Q: The target is bacterial holo-[acyl-carrier-protein] synthase, with this sequence: MIVGLGLDVVEVARVAQALARHGERFLFRCFLPGELARPHDPEHVAGLFAAKEAAFKALGTGWGEGVGWHDVVVERDAAGKPNLTFHGPAQERMQTLGAQRVLVSITHTDHWAAAVVILSL

The starting nanobody, numbered sequentially along its chain, is: QVQLAETGGGLVQPGGARTLSCAASESVAGFKTTGWYRQAPGKPRELVAEITDDGKTKYGDSLKGRFTISRDNAANTVNLQMNNLAPEDTALYYCNARVLRRDYTQVYWGQGTQVTVSS

A model of the two together, with the target as the first chain:
């Protein structure tokens, strides 16, 4: 049973501009060390940024209120496929929803990145 | 389906020590994280400690170095050593695992073991 659903679309150029303007400050605000396989690749960063935004929407926290960027963490399996794990307030919200599974799918073109997050029993 | 079973709870005097053990029905070496949470009456469940598949550890802010998490792959357990226990450590202690499956991340919880620190 699905208990949360979030979708987000991010313009790659806006991520590239944030990287150019703020550099590593932007990255460290949104990601812990090691979450990004290619931190200088705007398409890669935009995809994972969209995944975290979709996760916030799936948790139903509003504009990230109570759940921060580092509470949603990108983990990779042995094949390098990205997954999400929830910690702190995100884990608390997941438990309140009764969710035990987190699904993420990410896609991009050279212009746009999109992600969907599903929370299920 | 992963099953997690906690042991080692019970009554302990202030200043005492106790080791909790979490046994798993699958190899703990294959879990992305394994950890311990606790919940005191009327309070939210809080992180006590967790250990990742690559051996990194994280502890809850309030523990002040008194607790140590370790993974024993041969025994297939994740253990929490608790030292210098105080009444505020009284809680139901839960084992938790995060497992990366092919198409999703799965979270498992144990049933919990009670630790009571008497005054």
């Amino acid at each position: 049973m699905i208990v949360g659903l979030g979708l987000d679309v991010v313009e790659v150029a806006r991520v590239a501009q944030a990287l150019a303007r703020h550099g590593e400050r932007f990255l460290f605000r949104c990601f812990l060390p090691g979450e990004l396989a290619r931190p200088h690749d705007p398409e890669h960063v935009a995809g994972l940024f969209a995944a975290k935004e979709a996760a916030f929407k799936a948790l139903g926290t509003g504009w990230g209120e109570g759940v921060g960027w580092h509470d949603v963490v990108v983990e990779r399996d042995a094949a390098g496929k990205p997954n999400l794990t929830f910690h702190g307030p995100a884990q608390e919200r997941m438990q309140t929803l009764g969710a035990q599974r987190v699904l993420v799918s990410i896609t991009h073109t050279d212009h746009w990145a999109a992600a969907v997050v599903i929370l299920s029993l | 389906q992963v099953q997690l079973a906690e042991t080692g709870g019970g009554l302990v005097q202030p200043g005492g020590a106790r080791t909790l053990s979490c046994a798993a029905s699958e190899s703990v070496a294959g879990f992305k994280t394994t950890g311990w949470y606790r919940q005191a009456p009327g309070k939210p469940r809080e992180l006590v400690a967790e250990i990742t598949d690559d051996g990194k550890t994280k502890y809850g802010d309030s523990l002040k170095g008194r607790f140590t998490i370790s993974r024993d792959n041969a025994a297939n357990t994740v253990n929490l050593q608790m030292n210098n226990l105080a009444p505020e450590d009284t809680a139901l202690y839960y084992c938790n695992a995060r497992v990366l499956r092919r198409d999703y991340t799965q979270v498992y919880w144990g049933q919990g073991t009670q630790v009571t620190v008497s005054s």

A: All structures and binding effects here are a model's plausible estimates, not measurements.

Q: Round one changes the binder's Asp103 to Thr and Tyr104 to Phe in CDR3. What happens?

A: Asp103 forms a salt bridge with target Lys81, and Tyr104 rests on target Arg101 and Leu103. The pair is predicted to be very damaging. No reliable pose emerges, so neither the lost charge nor the lost hydroxyl can be singled out.

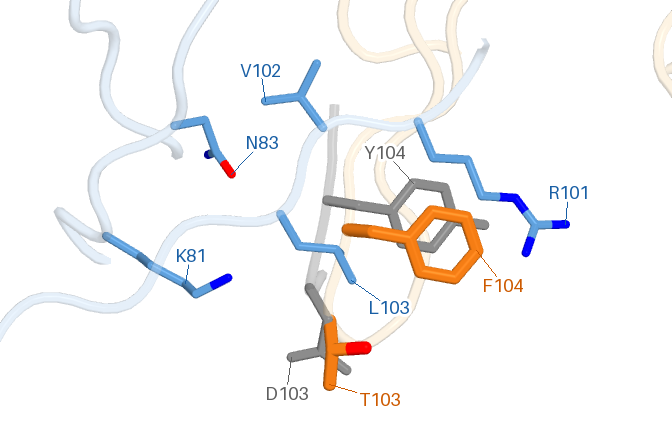
Asp103 to Thr and Tyr104 to Phe near target Lys81, Arg101 and Leu103, with old side chains gray, new ones orange and target residues blue. Each close-up shows one of several predicted models, with close polar atoms joined by dashes; the text follows the consensus of the predictions, so the two can differ.

Q: What about Lys32 to Thr, Glu50 to Lys and Arg102 to Tyr?

A: In CDR1, Lys32 pairs with target Glu75; in CDR2, Glu50 grazes target His87; and Arg102's backbone hydrogen-bonds to target Lys81. The set is predicted to be severely harmful. Its placement is uncertain, though giving up the Glu75 salt bridge may contribute.

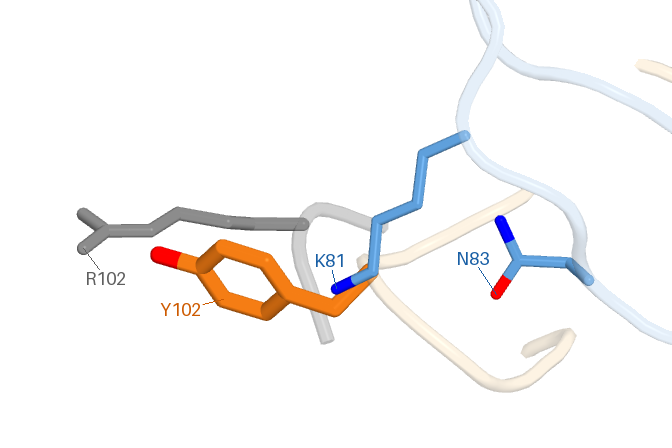
Arg102 to Tyr, overlaid on the parent's pose, near target Lys81 and Asn83.

Q: And Asp103 to Tyr with Val107 to Thr?

A: Asp103 has its Lys81 salt bridge, while Val107 lies against target Met94 and pairs backbones with target Gln100. Together they are predicted to be highly damaging. The model finds no dependable pose to explain why.

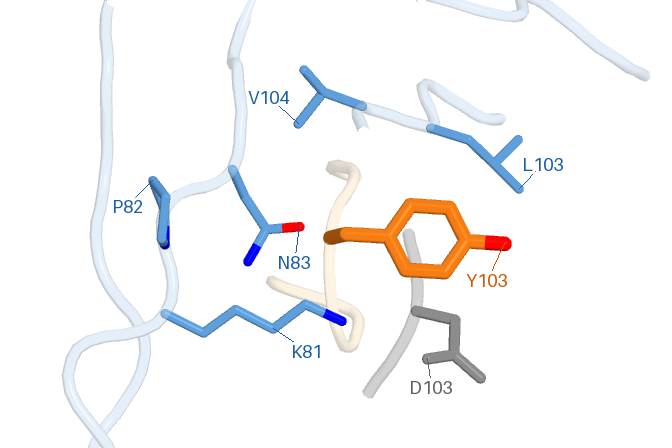
Asp103 to Tyr, overlaid on the parent's pose, near target Lys81, Asn83 and Leu103.

Q: How do Lys58 to Arg and Arg98 to Lys fare?

A: Lys58, in CDR2, has no stable partner. Arg98, in CDR3, lies on target Thr85 and His87 and hydrogen-bonds to the Phe86 backbone. This round is predicted to be strongly advantageous and becomes the parent sequence. Arg58 bridges to target Asp71, bonds to the His70 backbone and packs against His87, probably thanks to its broad guanidinium group. Lys98 keeps the old contacts and adds a hydrogen bond to target Gln91. The binder's Tyr37 and Leu47 also meet target Gly88.

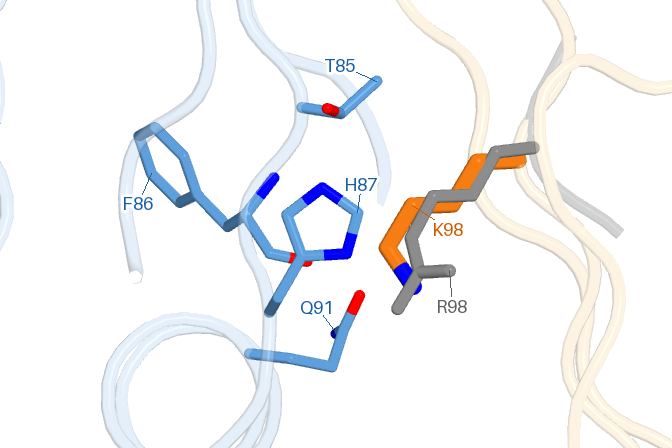
Arg98 to Lys beside target Thr85, Phe86, His87 and Gln91.

Q: Next come Lys56 to Val, Asp103 to Gln and Val107 to Gln.

A: Lys56 skims target Pro33, Asp103 pairs with Lys81, and Val107 contacts Met94 and Gln100. The combination is predicted to be harmful. Gln107 adds hydrogen bonds to target Gln91, Ala99 and Gln100, but the Lys81 salt bridge and Gly88 contacts disappear, perhaps outweighing them.

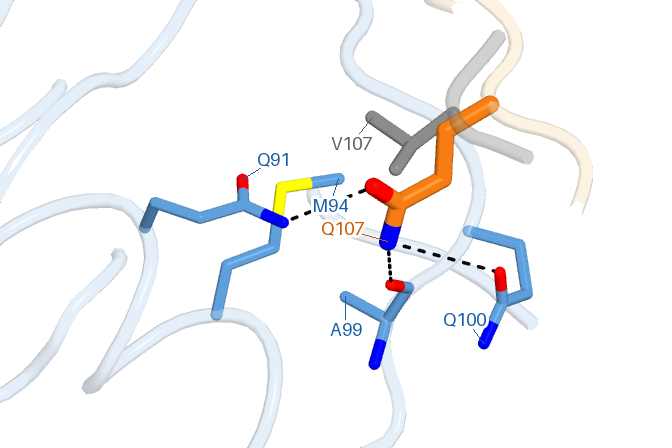
Val107 to Gln among target Gln91, Met94, Ala99 and Gln100.

Q: What of Lys56 to Arg with Asp103 to Gly?

A: Again, Lys56 skims Pro33 and Asp103 pairs with Lys81. These substitutions are predicted to be helpful and join the parent sequence. Arg56 only brushes target Glu75, and Gly103 loses the salt bridge, which therefore seems dispensable. The contacts hardly explain the gain; glycine may ease the loop's turn.

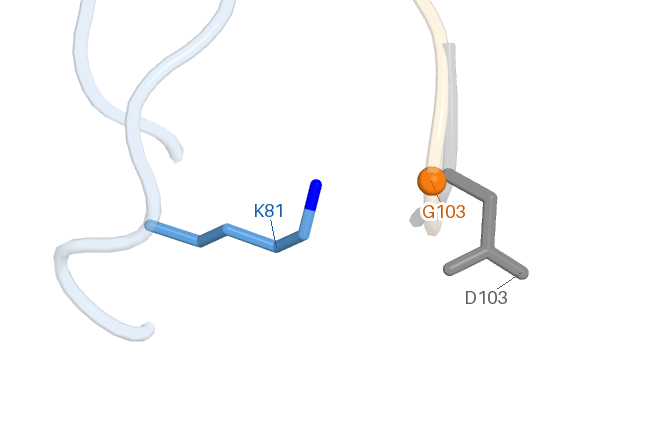
Asp103 to Gly near target Lys81.

Q: And Val28 to Ile, Arg102 to Pro and Gln106 to Glu?

A: Val28 and Arg102 have no steady partner in this parent, while Gln106 hydrogen-bonds to target Arg101 and the Gln100 backbone. The trio is predicted to be advantageous and is carried forward. Glu106 makes a salt bridge with target Arg101. Ile28 and Pro102 stay off the target, although proline could stiffen the loop, so the credit remains unassigned.

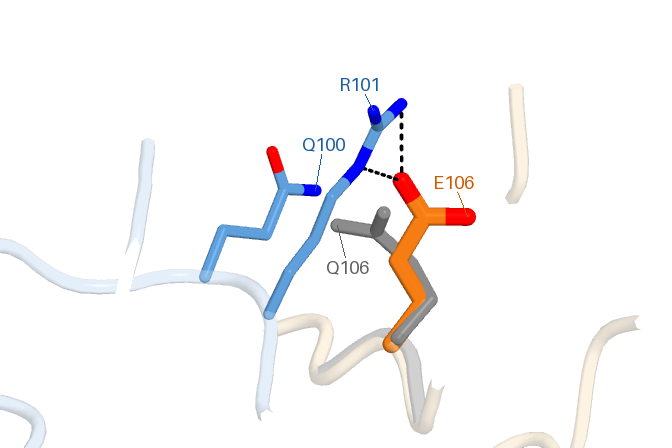
Gln106 to Glu beside target Gln100 and Arg101.

Q: How about Arg58 to Lys and Asn96 to Ser?

A: Arg58 engages target His70, Asp71 and His87; Asn96 just reaches Gln91. The model predicts this pair to be harmful. Ser96 bonds to Gln91, but Lys58 retains only the Asp71 salt bridge, suggesting that arginine offers more than charge.

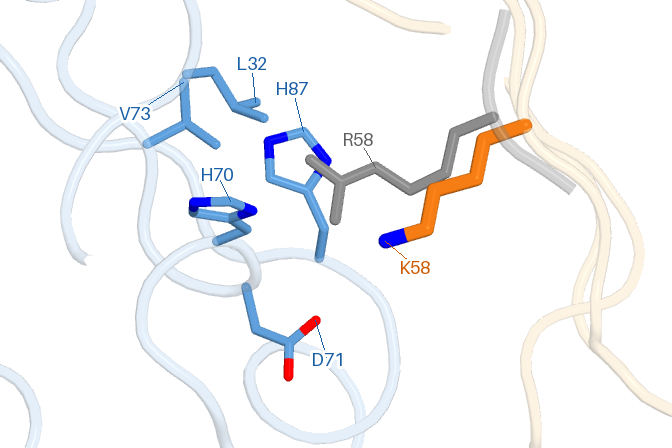
Arg58 to Lys near target His70, Asp71 and His87.

Q: Suppose Lys98 goes to Arg and Glu106 to Gln?

A: Lys98 contacts target Thr85, Phe86, His87 and Gln91, and Glu106 pairs with target Arg101. Reverting both is predicted to be damaging. Arg98 keeps only the Phe86 backbone bond, and Gln106 trades the salt bridge for hydrogen bonds. Either loss could matter.

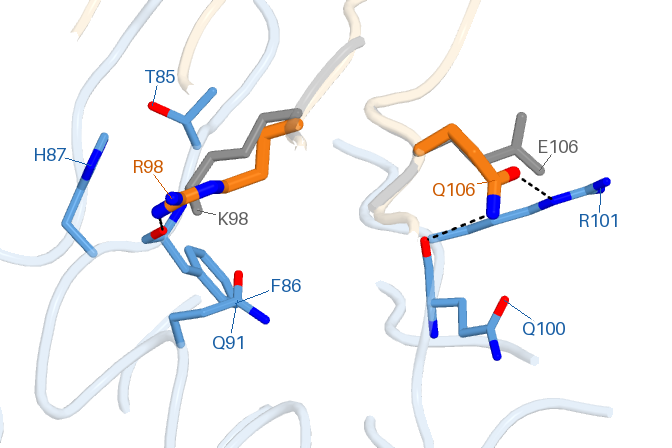
Lys98 to Arg and Glu106 to Gln near target Phe86, His87, Gln91 and Arg101.

Q: What follows from Arg58 to Tyr and Tyr104 to Asn?

A: Arg58 holds the patch around target Asp71. Tyr104 covers target Arg101 and Leu103, its backbone bonding to Asn83. The round is predicted to be harmful. Tyr58 finds no lasting partner and Asn104 keeps only Leu103, so both sites probably suffer.

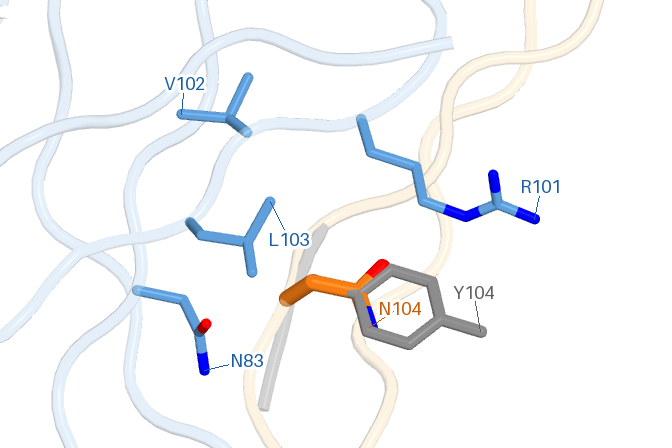
Tyr104 to Asn near target Asn83, Arg101 and Leu103.

Q: And Thr33 to Val with Glu106 to Gln?

A: Thr33 grazes target His87, and Glu106 pairs with target Arg101. This is predicted to be tolerated, with essentially no change, and the parent sequence stays. Val33 packs against His87, and Gln106 hydrogen-bonds to target Arg101. That points to Lys98 as the costlier loss in round nine, unless Val33 compensates here.

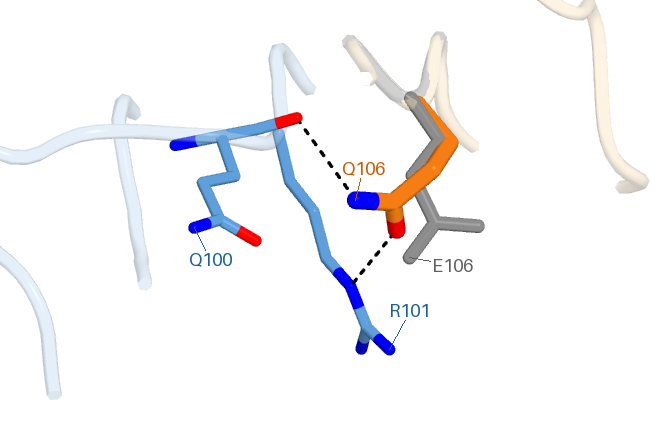
Glu106 to Gln beside target Gln100 and Arg101.

Q: What about Arg58 to Lys, Tyr104 to Gln and Thr105 to Ser?

A: Arg58 pairs with target Asp71, Tyr104 covers target Arg101 and Leu103, and Thr105 bonds to the backbones of target Leu84 and Val102. Together they are predicted to be damaging. Ser105 preserves those bonds, but Lys58 scarcely reaches Asp71 and Gln104 leaves Leu103, the likelier causes.

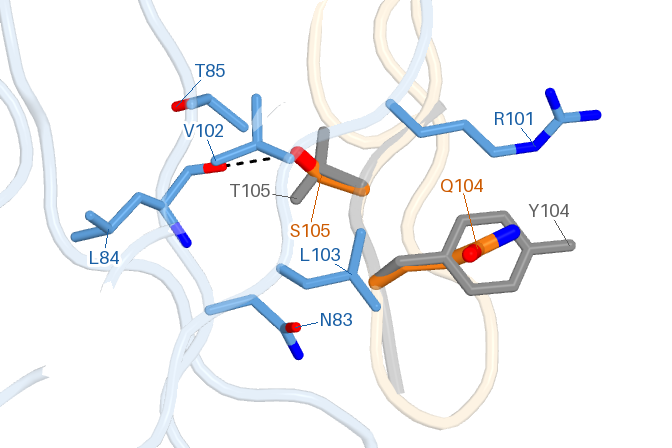
Tyr104 to Gln and Thr105 to Ser near target Leu84, Arg101, Val102 and Leu103.

Q: Now take Arg58 to Thr, Asn96 to Tyr and Val107 to Leu.

A: Their present partners include target Asp71, Gln91 and Met94, respectively. The set is predicted to be very harmful. Tyr96 and Leu107 both press on Gln91, while Thr58 loses the target. Binder Tyr37 and Pro44 leave target Gly88 and Glu92, hinting that added bulk shifts the framework.

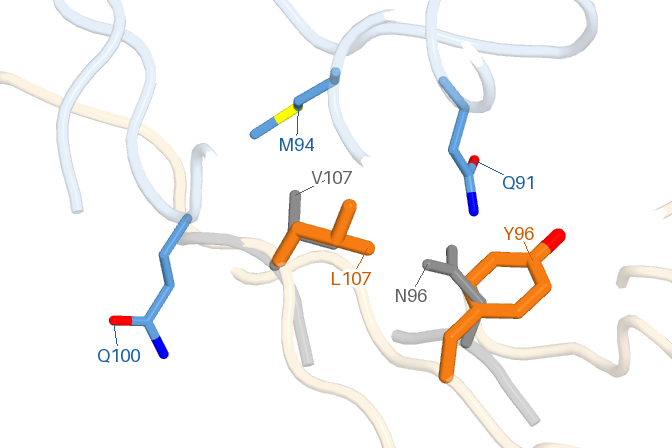
Asn96 to Tyr and Val107 to Leu near target Gln91, Met94 and Gln100.

Q: How do Glu50 to Lys, Arg58 to Ser and Gly103 to Gln do?

A: Glu50 bonds to and packs against target His87, Arg58 spans His70, Asp71 and His87, and Gly103 lightly touches Lys81. The prediction is that they are severely damaging. Lys50 still bonds to His87 and Gln103 adds little, but Ser58 is presumably too short to reach. Framework contacts with target Gly88 and Glu92 also vanish.

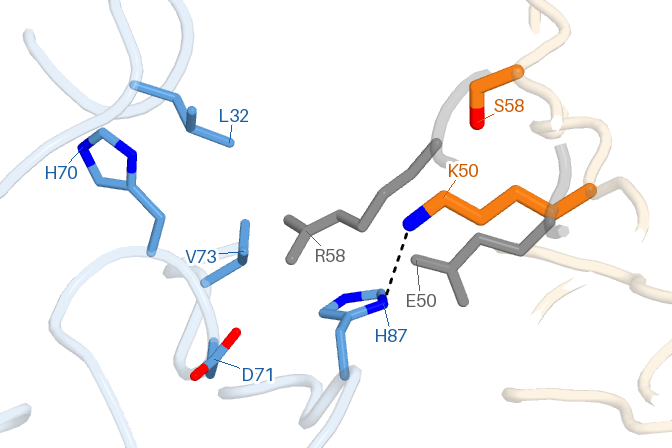
Glu50 to Lys and Arg58 to Ser near target His70, Asp71 and His87.

Q: And Lys32 to Pro, Thr105 to Leu and Glu106 to Asp?

A: Lys32 and Glu106 pair with target Glu75 and Arg101, and Thr105 bonds to the Leu84 and Val102 backbones. This round is predicted to be highly harmful. No trustworthy pose remains, though leucine lacks the hydroxyl that presumably binds Leu84.

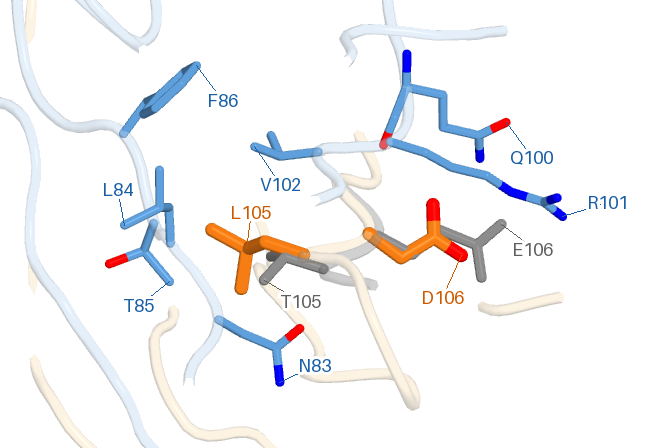
Thr105 to Leu and Glu106 to Asp, overlaid on the parent's pose, near target Leu84, Arg101 and Val102.

Q: What of the binder's Thr33 to Arg, Glu50 to Asp and Arg101 to Val?

A: Thr33 grazes target His87, Glu50 bonds to it, and binder Arg101 brushes target Asp77 and Asn83. These are predicted to be strongly damaging. Arg33 takes over the Glu75 salt bridge from Lys32, the shorter Asp50 loses His87, and Val101 only skims Asn83. Tyr37 also leaves Gly88, so one new salt bridge apparently cannot cover the losses.

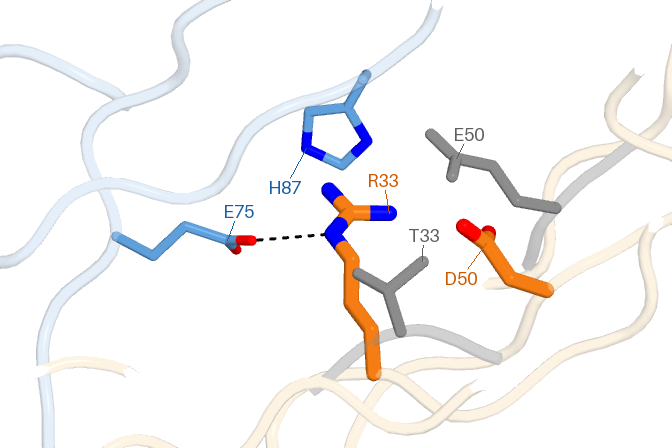
Thr33 to Arg and Glu50 to Asp near target Glu75 and His87.

Q: And Thr105 to Leu with Val107 to Thr?

A: Both residues bond to the target's backbone, and Val107 rests on Met94. The pair is predicted to be very harmful. Without a credible pose the cause is uncertain, but each substitution has appeared in another round with that result, suggesting this stretch is sensitive.

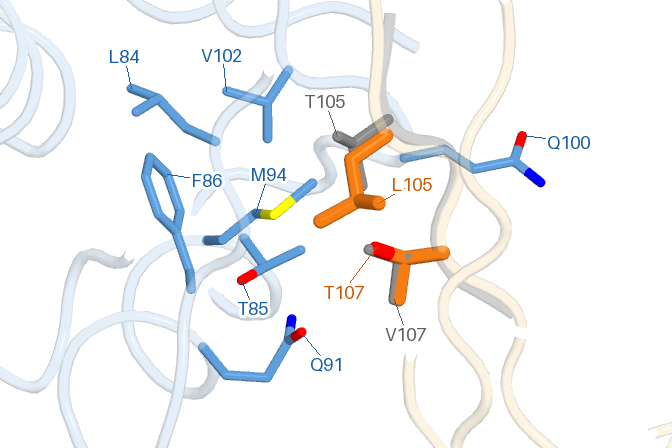
Thr105 to Leu and Val107 to Thr, overlaid on the parent's pose, near target Leu84, Met94, Gln100 and Val102.

Q: What about Tyr104 to Gln and Val107 to Asn?

A: Tyr104 covers target Arg101 and Leu103, and Val107 contacts Met94 and Gln100. They are predicted to be damaging. Backbone bonds survive, but Gln104 leaves target Arg101, and polar Asn107 probably suits the greasy Met94 less well.

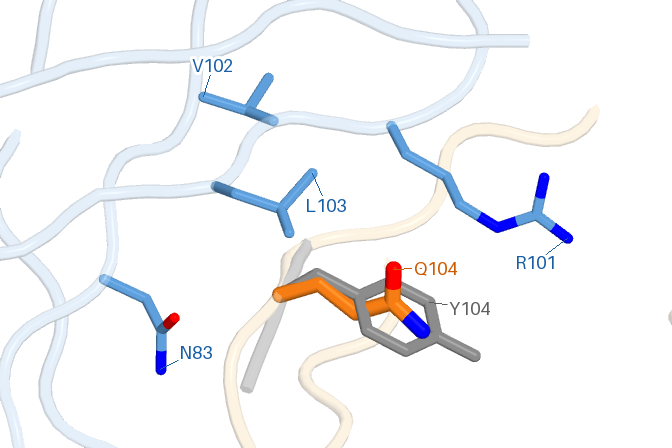
Tyr104 to Gln near target Asn83, Arg101 and Leu103.

Q: Which design is best overall?

A: Round seven's, which is predicted to bind far better than the start, with a confidently modelled interface. It carries Ile28, Arg56, Arg58, Lys98, Pro102, Gly103 and Glu106: QVQLAETGGGLVQPGGARTLSCAASESIAGFKTTGWYRQAPGKPRELVAEITDDGRTRYGDSLKGRFTISRDNAANTVNLQMNNLAPEDTALYYCNAKVLRPGYTEVYWGQGTQVTVSS

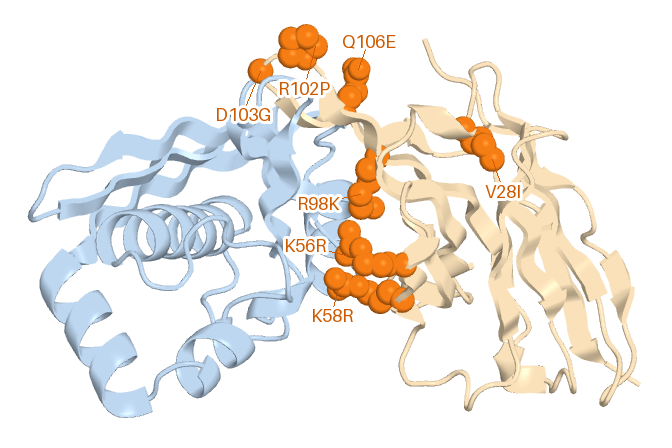
The final complex, with the target pale blue, the binder pale orange and side chains that differ from the start as orange spheres.

Q: What does this target want from a binder?

A: The predictions favor a CDR3 that pairs with the target's strand from Gln100 to Val102. It works best with tyrosine at binder position 104 over target Arg101 and Leu103, a small hydroxyl side chain at 105, glutamate or possibly glutamine at 106, and valine at 107 against Met94.

Around target His87, they favor binder Arg58 reaching Asp71 and His70, Lys98 reaching Phe86 and Gln91, and Glu50. Binder Lys32 and Leu100 cover target Glu75, while framework Tyr37, Pro44, Arg45 and Trp109 lie along the target from Gly88 to Gln95.

They disfavor replacing Arg58, putting leucine at 105 or polar residues at 107, and adding contacts at the expense of existing ones. Since every round combines substitutions, these individual preferences remain inferences.